Q: This site on a DUF190 domain-containing protein from Sciscionella mixes glutamates and arginines with a patch of valine and leucine, where a helix lies beside strands. How does an antibody cover the greasy part without burying charges that have no partner?

The target sequence is: MERVRLTIYVSDRETWHGAPLYAEIVHRARRAGLAGATVQHGIEGFGTHRRVHTEHVFRLNDELPMVITIVDEAEPVSEFVRDLEELPLEGMMTLEHVELLEH

The starting antibody Fv is: VH: EVQLVESGGGLVQPGGSLRLSCAASGFTINQLDYHWVRQAPGKGLEWVASISSNGGSTSYADSVKGRFTISADTSKNTAYLQMNSLRAEDTAVYYCARSINFRPPDSPRGMPFSYWGQGTLVTVSS VL: DIQMTQSPSSLSASVGDRVTITCRASQSIDSYLAWYQQKPGKAPKLLIYSASRLASGVPSRFSGSRSGTDFTLTISSLQPEDFATYYCQQRDSGYTFGQGTKVEIK

Modelled complex:
Amino acid sequence: MERVRLTIYVSDRETWHGAPLYAEIVHRARRAGLAGATVQHGIEGFGTHRRVHTEHVFRLNDELPMVITIVDEAEPVSEFVRDLEELPLEGMMTLEHVELLEH
Amino acid sequence: EVQLVESGGGLVQPGGSLRLSCAASGFTINQLDYHWVRQAPGKGLEWVASISSNGGSTSYADSVKGRFTISADTSKNTAYLQMNSLRAEDTAVYYCARSINFRPPDSPRGMPFSYWGQGTLVTVSS
Amino acid sequence: DIQMTQSPSSLSASVGDRVTITCRASQSIDSYLAWYQQKPGKAPKLLIYSASRLASGVPSRFSGSRSGTDFTLTISSLQPEDFATYYCQQRDSGYTFGQGTKVEIK
């Protein structure tokens, strides 16, 4: 079965119904039965607004980039992306074809 | 909100031509293939044609090869089905469908048809 | 060319019944099979993909399974909204639909 890596970029400040958007995405991945999802905090970056986001800045309103990575089969991942369409994703999503090493 | 809206159906005489359109809106990604699926009155679904989102790859059912041409205009988010040399057996509701294509470029396999329009009726009759 | 033979062509059932629909491929298609539901006058809707995975928003009473080239759609407890026609579709090489199974009220 063909495998893909989906990478989703969101701000830690984005929300869905009062909860962090990245947490909602992970929750949906678990409900969809995907093999797993990994969330990483970005230390510094910028996105569609061209403002540099860094945790080194001493301000309460600063946005930090979050990176969500999912590796699974192409069909479940495509249906997952369809499920995410209602969410207000401003960041990019990328897709890579990968070979899963099995042992 | 994603939508697929078919148009261009109607009554046509045998041997005539029609061009169907499928207008896509609300999609947040652009790696989506277009498919045409038809359903004759009281009959099942029949796949007709598919085109990749960039227009680079097309495929057709044997029943329509040489008569139908699928195309896409990415600037208008619209796919088309040019139907020539129409026959009575082409009478059907024509659905537009889309699939998110995450397969590698060399994969022979398709993806599920996750989005559907409501169809447009084509009647081929004298 | 891959042919999909779907059975039965129609069935009558009551609300609450367990309904089973089968689809046989003429050759191996791995798990590249989908199930669609179509209500009268409406477009088809994806129910199941990869033979056994539920599409988003599909109730858990629907399930799919594979045994070799035989595929099964099961509705564990039929509801009024489940009276429809069901189609299987292979996607291993080209696209081929089964002829459909109409589920009617008994």

A: Each trial makes swaps in the best design so far and is compared with it. All structures and effects here come from computer prediction, with no experiment to confirm them. HC and LC mark the antibody's heavy and light chains, residues without a prefix belong to the target, and numbering is sequential along each chain.

Q: What does trial 1, HC F102L + HC M111Y, do?

A: It is expected to hurt, so neither swap stays. Both sit in CDR-H3. The smaller leucine keeps V77, S78 and L95 but no longer reaches V81, while tyrosine adds S78 to methionine's contacts with A74 and E75. HC R103 loses its salt bridges to E2 and E75, which may be the real cost.

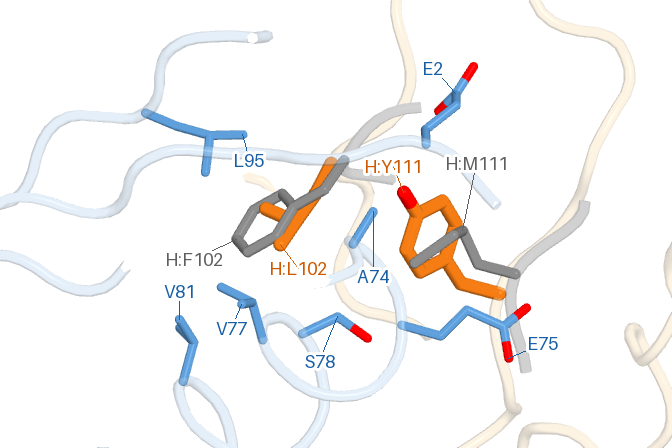
HC F102L + HC M111Y, with old side chains gray, new ones orange, and target residues including E2, E75, V81 and L95 blue. These views use one predicted model apiece and draw its polar contacts as dashes; the text counts only contacts that most of the models share.

Q: And trial 2, HC T28S + HC F102E?

A: That design is far less likely to bind, by the model. HC T28 in CDR-H1 only grazes E85, whereas HC F102 lies against V77, V81 and L95. A carboxylate plausibly suits that greasy patch poorly, but the variant cannot be placed reliably, so its contacts are unknown.

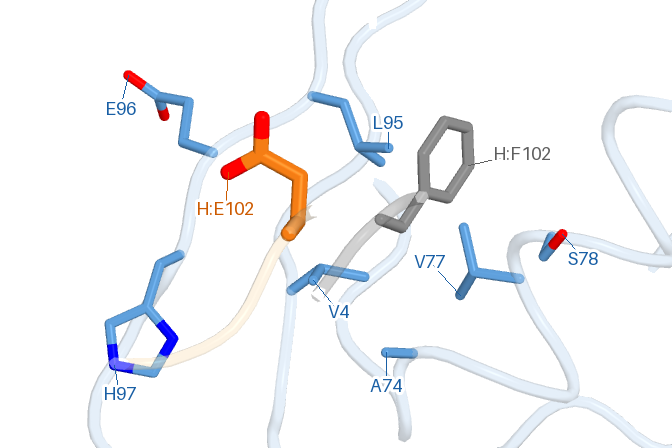
HC F102E with target residues including V4, V77, L95 and H97.

Q: Trial 3 is HC Q31K + LC A55R. How does it fare?

A: The pair is expected to help and is carried forward. In CDR-L2, alanine scarcely reaches the helix, but arginine forms a salt bridge with E79 and rests against R82, despite their like charges. LC R53 also gains a hydrogen bond to the G33 backbone. HC position 31 makes no lasting contact either way, though an indirect contribution remains possible.

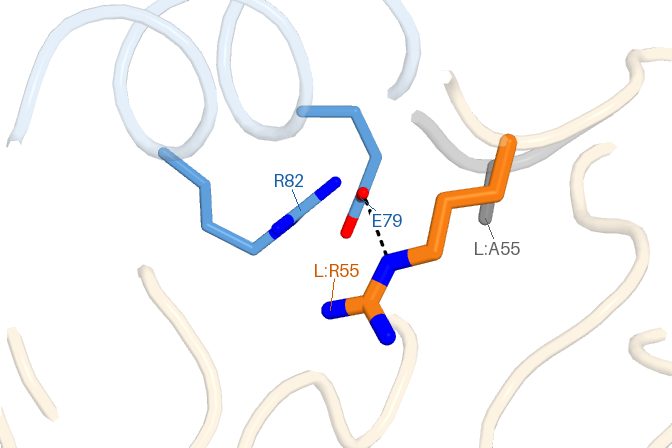
LC A55R with target residues E79 and R82.

Q: What about HC P104T + LC R55Y in trial 4?

A: By the model, binding becomes less likely. The CDR-H3 proline lies against E2 and H97, while threonine only brushes H97. Tyrosine touches E79 and hydrogen-bonds to R82, but cannot form arginine's salt bridge. HC R103 also loses its bridge to E2. Either swap could be responsible, and both are dropped.

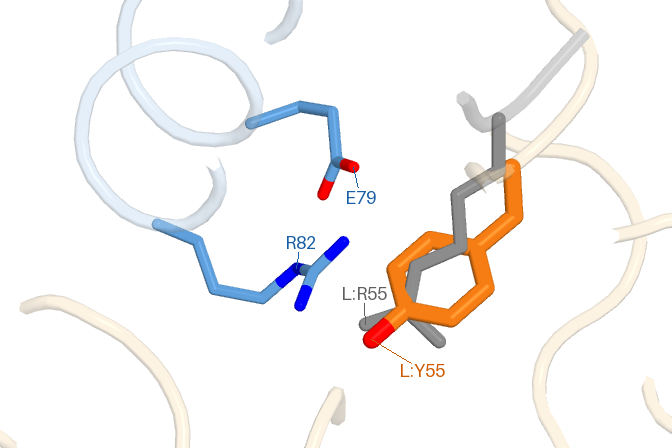
LC R55Y with target residues E79 and R82.

Q: Trial 5 makes HC F113L + LC R55A. What happens?

A: The predicted outlook is about the same, so the best design so far stands. HC position 113 has no persistent target contact with either side chain. Returning to alanine removes the E79 salt bridge, but also the like-charge encounter with R82. Those effects may offset each other, so the bridge does not look essential.

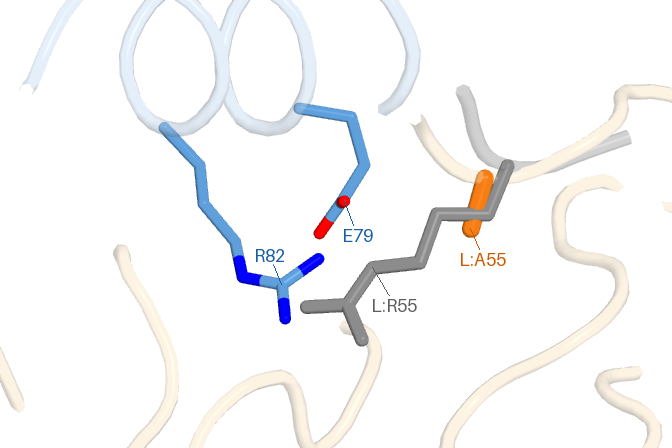
LC R55A with target residues E79 and R82.

Q: How does trial 6, HC P112K + LC R55Y, compare?

A: It is expected to hurt badly. Proline rests on E75, whereas lysine hydrogen-bonds to E75 and S78 and touches E79. Yet tyrosine again gives up the E79 salt bridge, HC R103 loses its bridge to E75, and HC S114 loses its hydrogen bond to E79. The new bonds apparently fail to repay those losses.

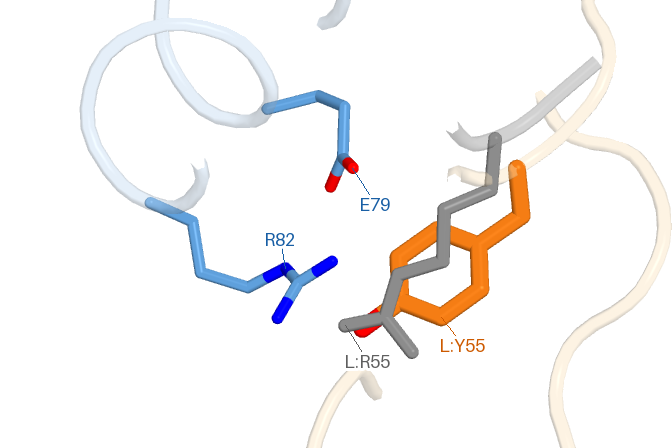
LC R55Y shown beside E79 and R82 of the target.

Q: What comes of trial 7, HC F102L + LC Y49F?

A: This design is more likely to bind, by the model, and both swaps stay. Leucine holds V77, S78 and L95, giving up V81 and a backbone hydrogen bond to H97. At the framework position, phenylalanine covers E75, P76 and E79 just as tyrosine does. Unlike in trial 1, HC R103 keeps its salt bridges, and it also settles against E2. These contacts do not clearly explain the gain.

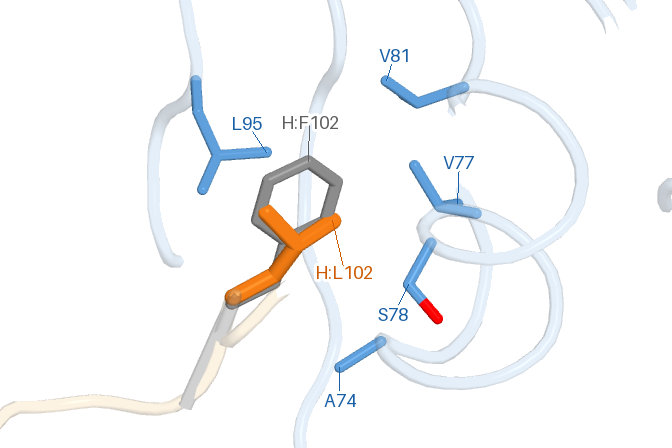
HC F102L with target residues A74, V77, S78, V81 and L95.

Q: Trial 8 brings HC I100L + HC R103I. What is the prediction?

A: The swaps are expected to hurt. In CDR-H3, leucine keeps S78 and V81 and adds a backbone hydrogen bond to S78, but lets go of R82. The isoleucine replacing arginine still touches E2, yet cannot pair with the charges of E2 and E75, a likely source of the setback.

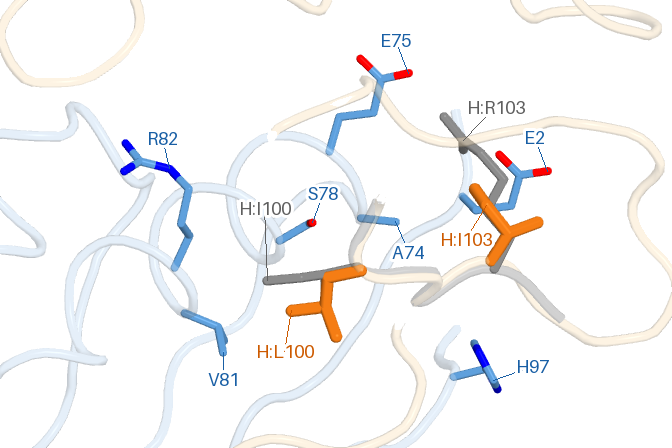
HC I100L + HC R103I with target residues including E2, E75, S78 and R82.

Q: And HC I100N + HC R103I, in trial 9?

A: Binding is far less likely, by the model. The same salt bridges vanish, and HC I103 now hardly meets the target. Asparagine hydrogen-bonds to S78 but abandons both V81 and R82. Since only HC position 100 differs from trial 8, the comparison suggests that a hydrophobic side chain suits it better.

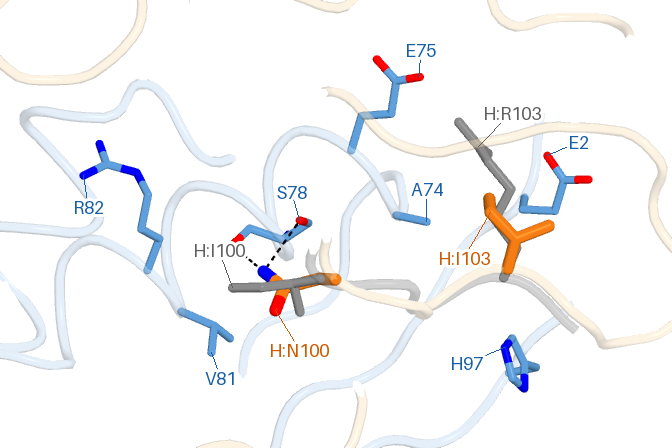
HC I100N + HC R103I with target residues including E2, E75, S78 and V81.

Q: Where does trial 10, HC R109K + LC R53F, land?

A: It is expected to hurt and is set aside. HC R109 in CDR-H3 forms a salt bridge with E2 that the shorter lysine does not maintain, despite its equal charge. In CDR-L2, phenylalanine keeps P76 but cannot donate arginine's hydrogen bonds to the backbone of A32 and G33. Either loss could matter.

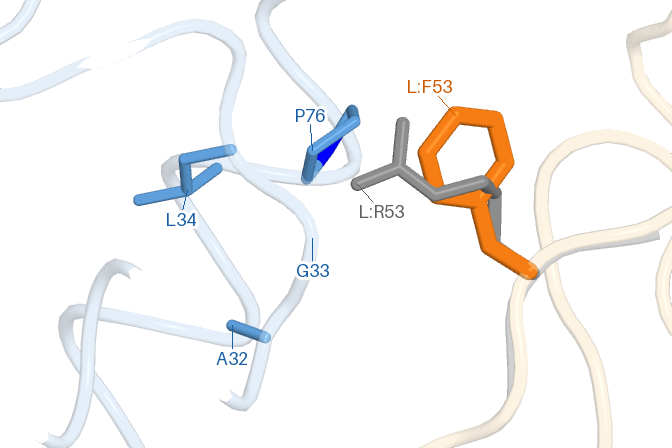
LC R53F with target residues A32, G33, L34 and P76.

Q: What does trial 11, HC L102V + HC P104A, give?

A: A design less likely to bind, by the model. Valine keeps L95 but trades V77 and S78 for A74. Both new residues make backbone hydrogen bonds to H97, and alanine makes another to E2. However, E2 loses proline's close fit, its hydrogen bond from HC S107 and its salt bridge with HC R109, suggesting a looser hold there.

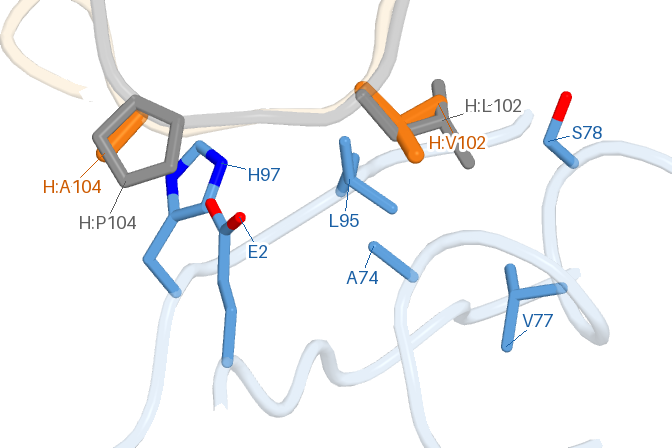
HC L102V + HC P104A with target residues including E2, A74, L95 and H97.

Q: And trial 12, HC L102V + LC F49V?

A: Little difference is expected, and neither swap is kept. HC V102 touches A74, S78 and L95, while LC V49 reaches the same E75, P76 and E79 as phenylalanine. An aromatic ring therefore seems optional there. The result also hints that HC P104A contributes to the decline in trial 11, though it is never tested alone.

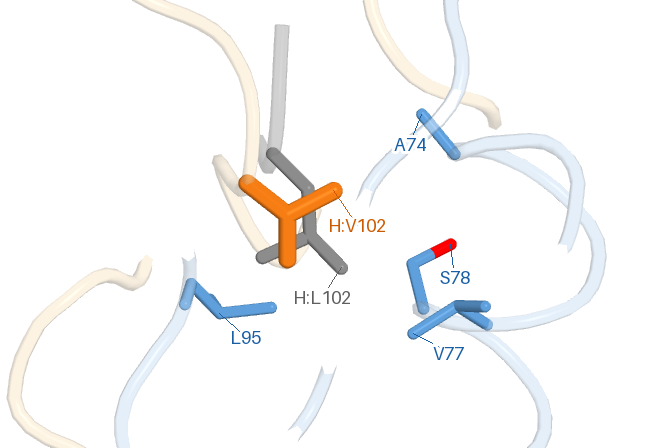
HC L102V with target residues A74, V77, S78 and L95.

Q: Trial 13 is LC F49E + LC S56N. How does that go?

A: It is expected to hurt a great deal. Glutamate gains a salt bridge to R82, but leaves E75 and P76 and puts a negative charge beside E79. Asparagine in CDR-L2 loses serine's hydrogen bond to D83, and HC R109 loses its bridge to E2. Since tyrosine, phenylalanine and valine all seem tolerated at LC position 49, charge repulsion is a reasonable suspect.

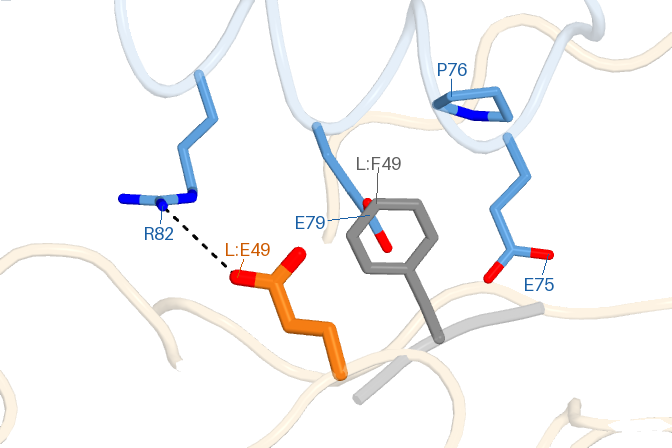
LC F49E with target residues E75, P76, E79 and R82.

Q: What about trial 14, HC R109I + HC S114G?

A: By the model, this variant is much less likely to bind. The swaps remove the CDR-H3 side chains that pair with E2 and hydrogen-bond to E79, and glycine may also loosen the loop. No dependable placement emerges, so that explanation rests on the old contacts alone.

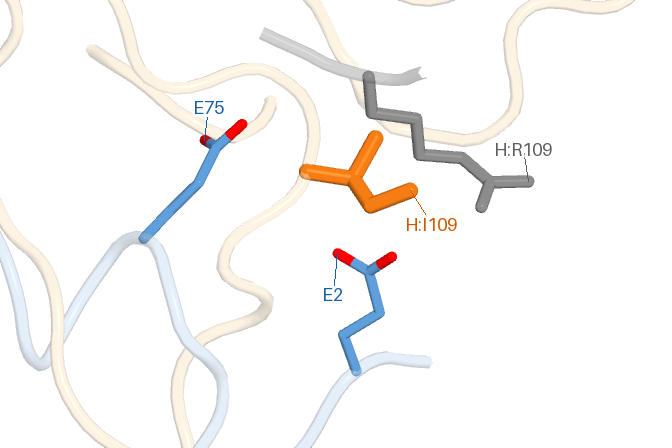
HC R109I, overlaid on the earlier design's pose, with target residues E2 and E75.

Q: How does trial 15, HC P112I + LC S56Y, turn out?

A: It is expected to help, and becomes the best design so far. Isoleucine lies against E79 in place of proline's contact with E75. Tyrosine gives up serine's hydrogen bond to D83 but reaches R31 on another helix, both leaning on it and hydrogen-bonding to it. The larger side chains may cover the surface better, though their shares cannot be separated.

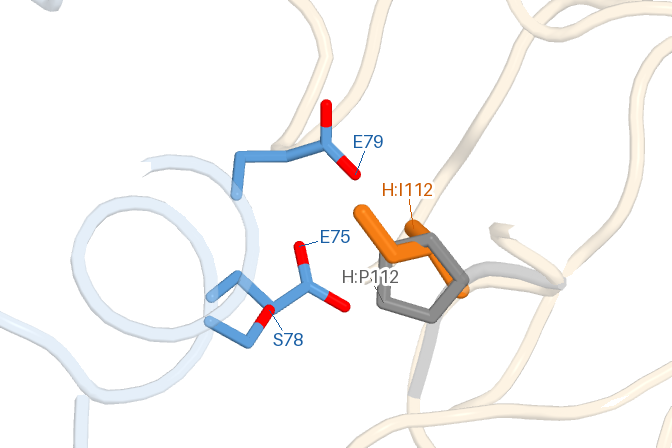
HC P112I with target residues E75, S78 and E79.

Q: What follows from HC I29V + HC P108S in trial 16?

A: The design is about as likely to bind, by the model, so it is not adopted. In CDR-H1, the shorter valine keeps V81 and loses E85, suggesting that this E85 contact matters little. Neither proline nor serine at HC position 108 engages the target consistently.

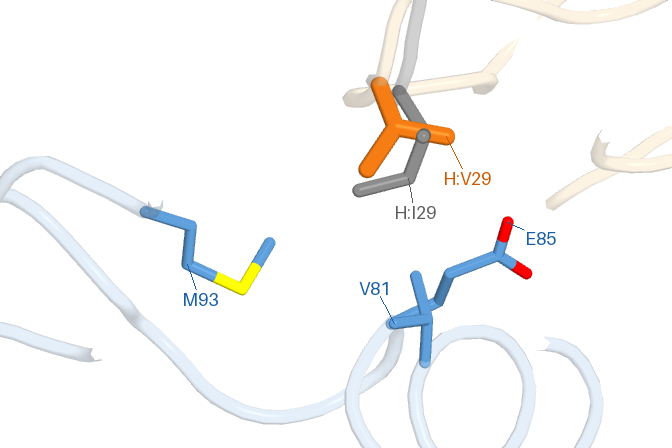
HC I29V with target residues V81, E85 and M93.

Q: And trial 17, HC I29V + LC S50G?

A: It is expected neither to help nor to hurt appreciably, and is not kept. Valine again holds only V81. Glycine in CDR-L2 loses serine's hydrogen bonds to E75, but HC I112 gains a backbone hydrogen bond to that glutamate and LC R91 settles against it, perhaps compensating.

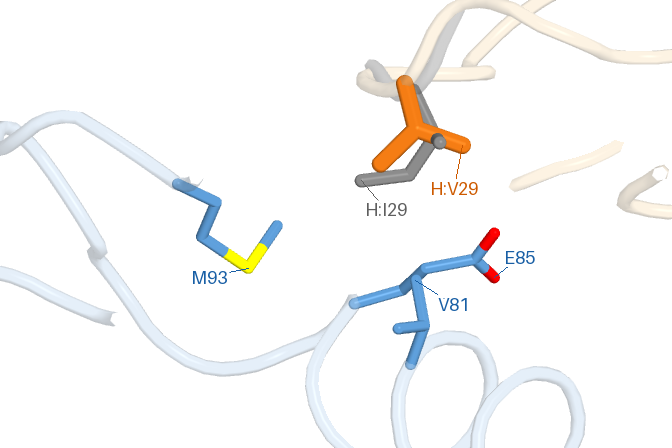
HC I29V shown beside V81, E85 and M93 of the target.

Q: Which design is best overall?

A: The one from trial 15, carrying HC Q31K + HC F102L + HC P112I + LC Y49F + LC A55R + LC S56Y. By the model it is far more likely to bind than the start, with moderate confidence in its predicted interface.

Its sequence is: VH: EVQLVESGGGLVQPGGSLRLSCAASGFTINKLDYHWVRQAPGKGLEWVASISSNGGSTSYADSVKGRFTISADTSKNTAYLQMNSLRAEDTAVYYCARSINLRPPDSPRGMIFSYWGQGTLVTVSS VL: DIQMTQSPSSLSASVGDRVTITCRASQSIDSYLAWYQQKPGKAPKLLIFSASRLRYGVPSRFSGSRSGTDFTLTISSLQPEDFATYYCQQRDSGYTFGQGTKVEIK

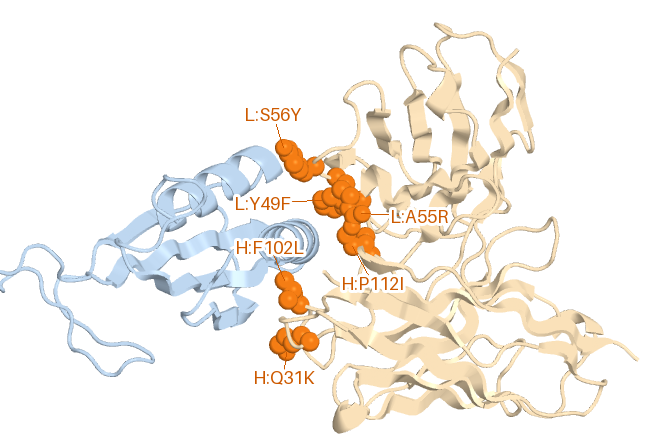
The whole final complex, with the target pale blue, the binder pale orange, and side chains that differ from the start as orange spheres.

Q: So what does this target want from a binder?

A: The predictions favor hydrophobic side chains at HC positions 100 and 102, covering V77, S78, V81 and L95, with partners for the glutamates around them. HC R103 bridges E2 and E75, HC P104 lies against E2 and H97, and HC S114 hydrogen-bonds to E79. Keeping HC R109 also looks prudent, although its E2 bridge is absent from the final model.

They also favor an uncharged side chain at LC position 49 over E75, P76 and E79, a hydrogen-bond donor such as LC R53 near G33, and the pairing of HC I112 on E79 with LC Y56 on R31. Arginine or alanine seems acceptable at LC position 55, while both designs with tyrosine there fare worse.

They argue against glutamate at HC position 102 or LC position 49, asparagine at HC position 100, lysine at HC position 112, and stripping away the charged partners of E2 and E75. Because every trial changes two residues, these preferences for single positions remain inferences.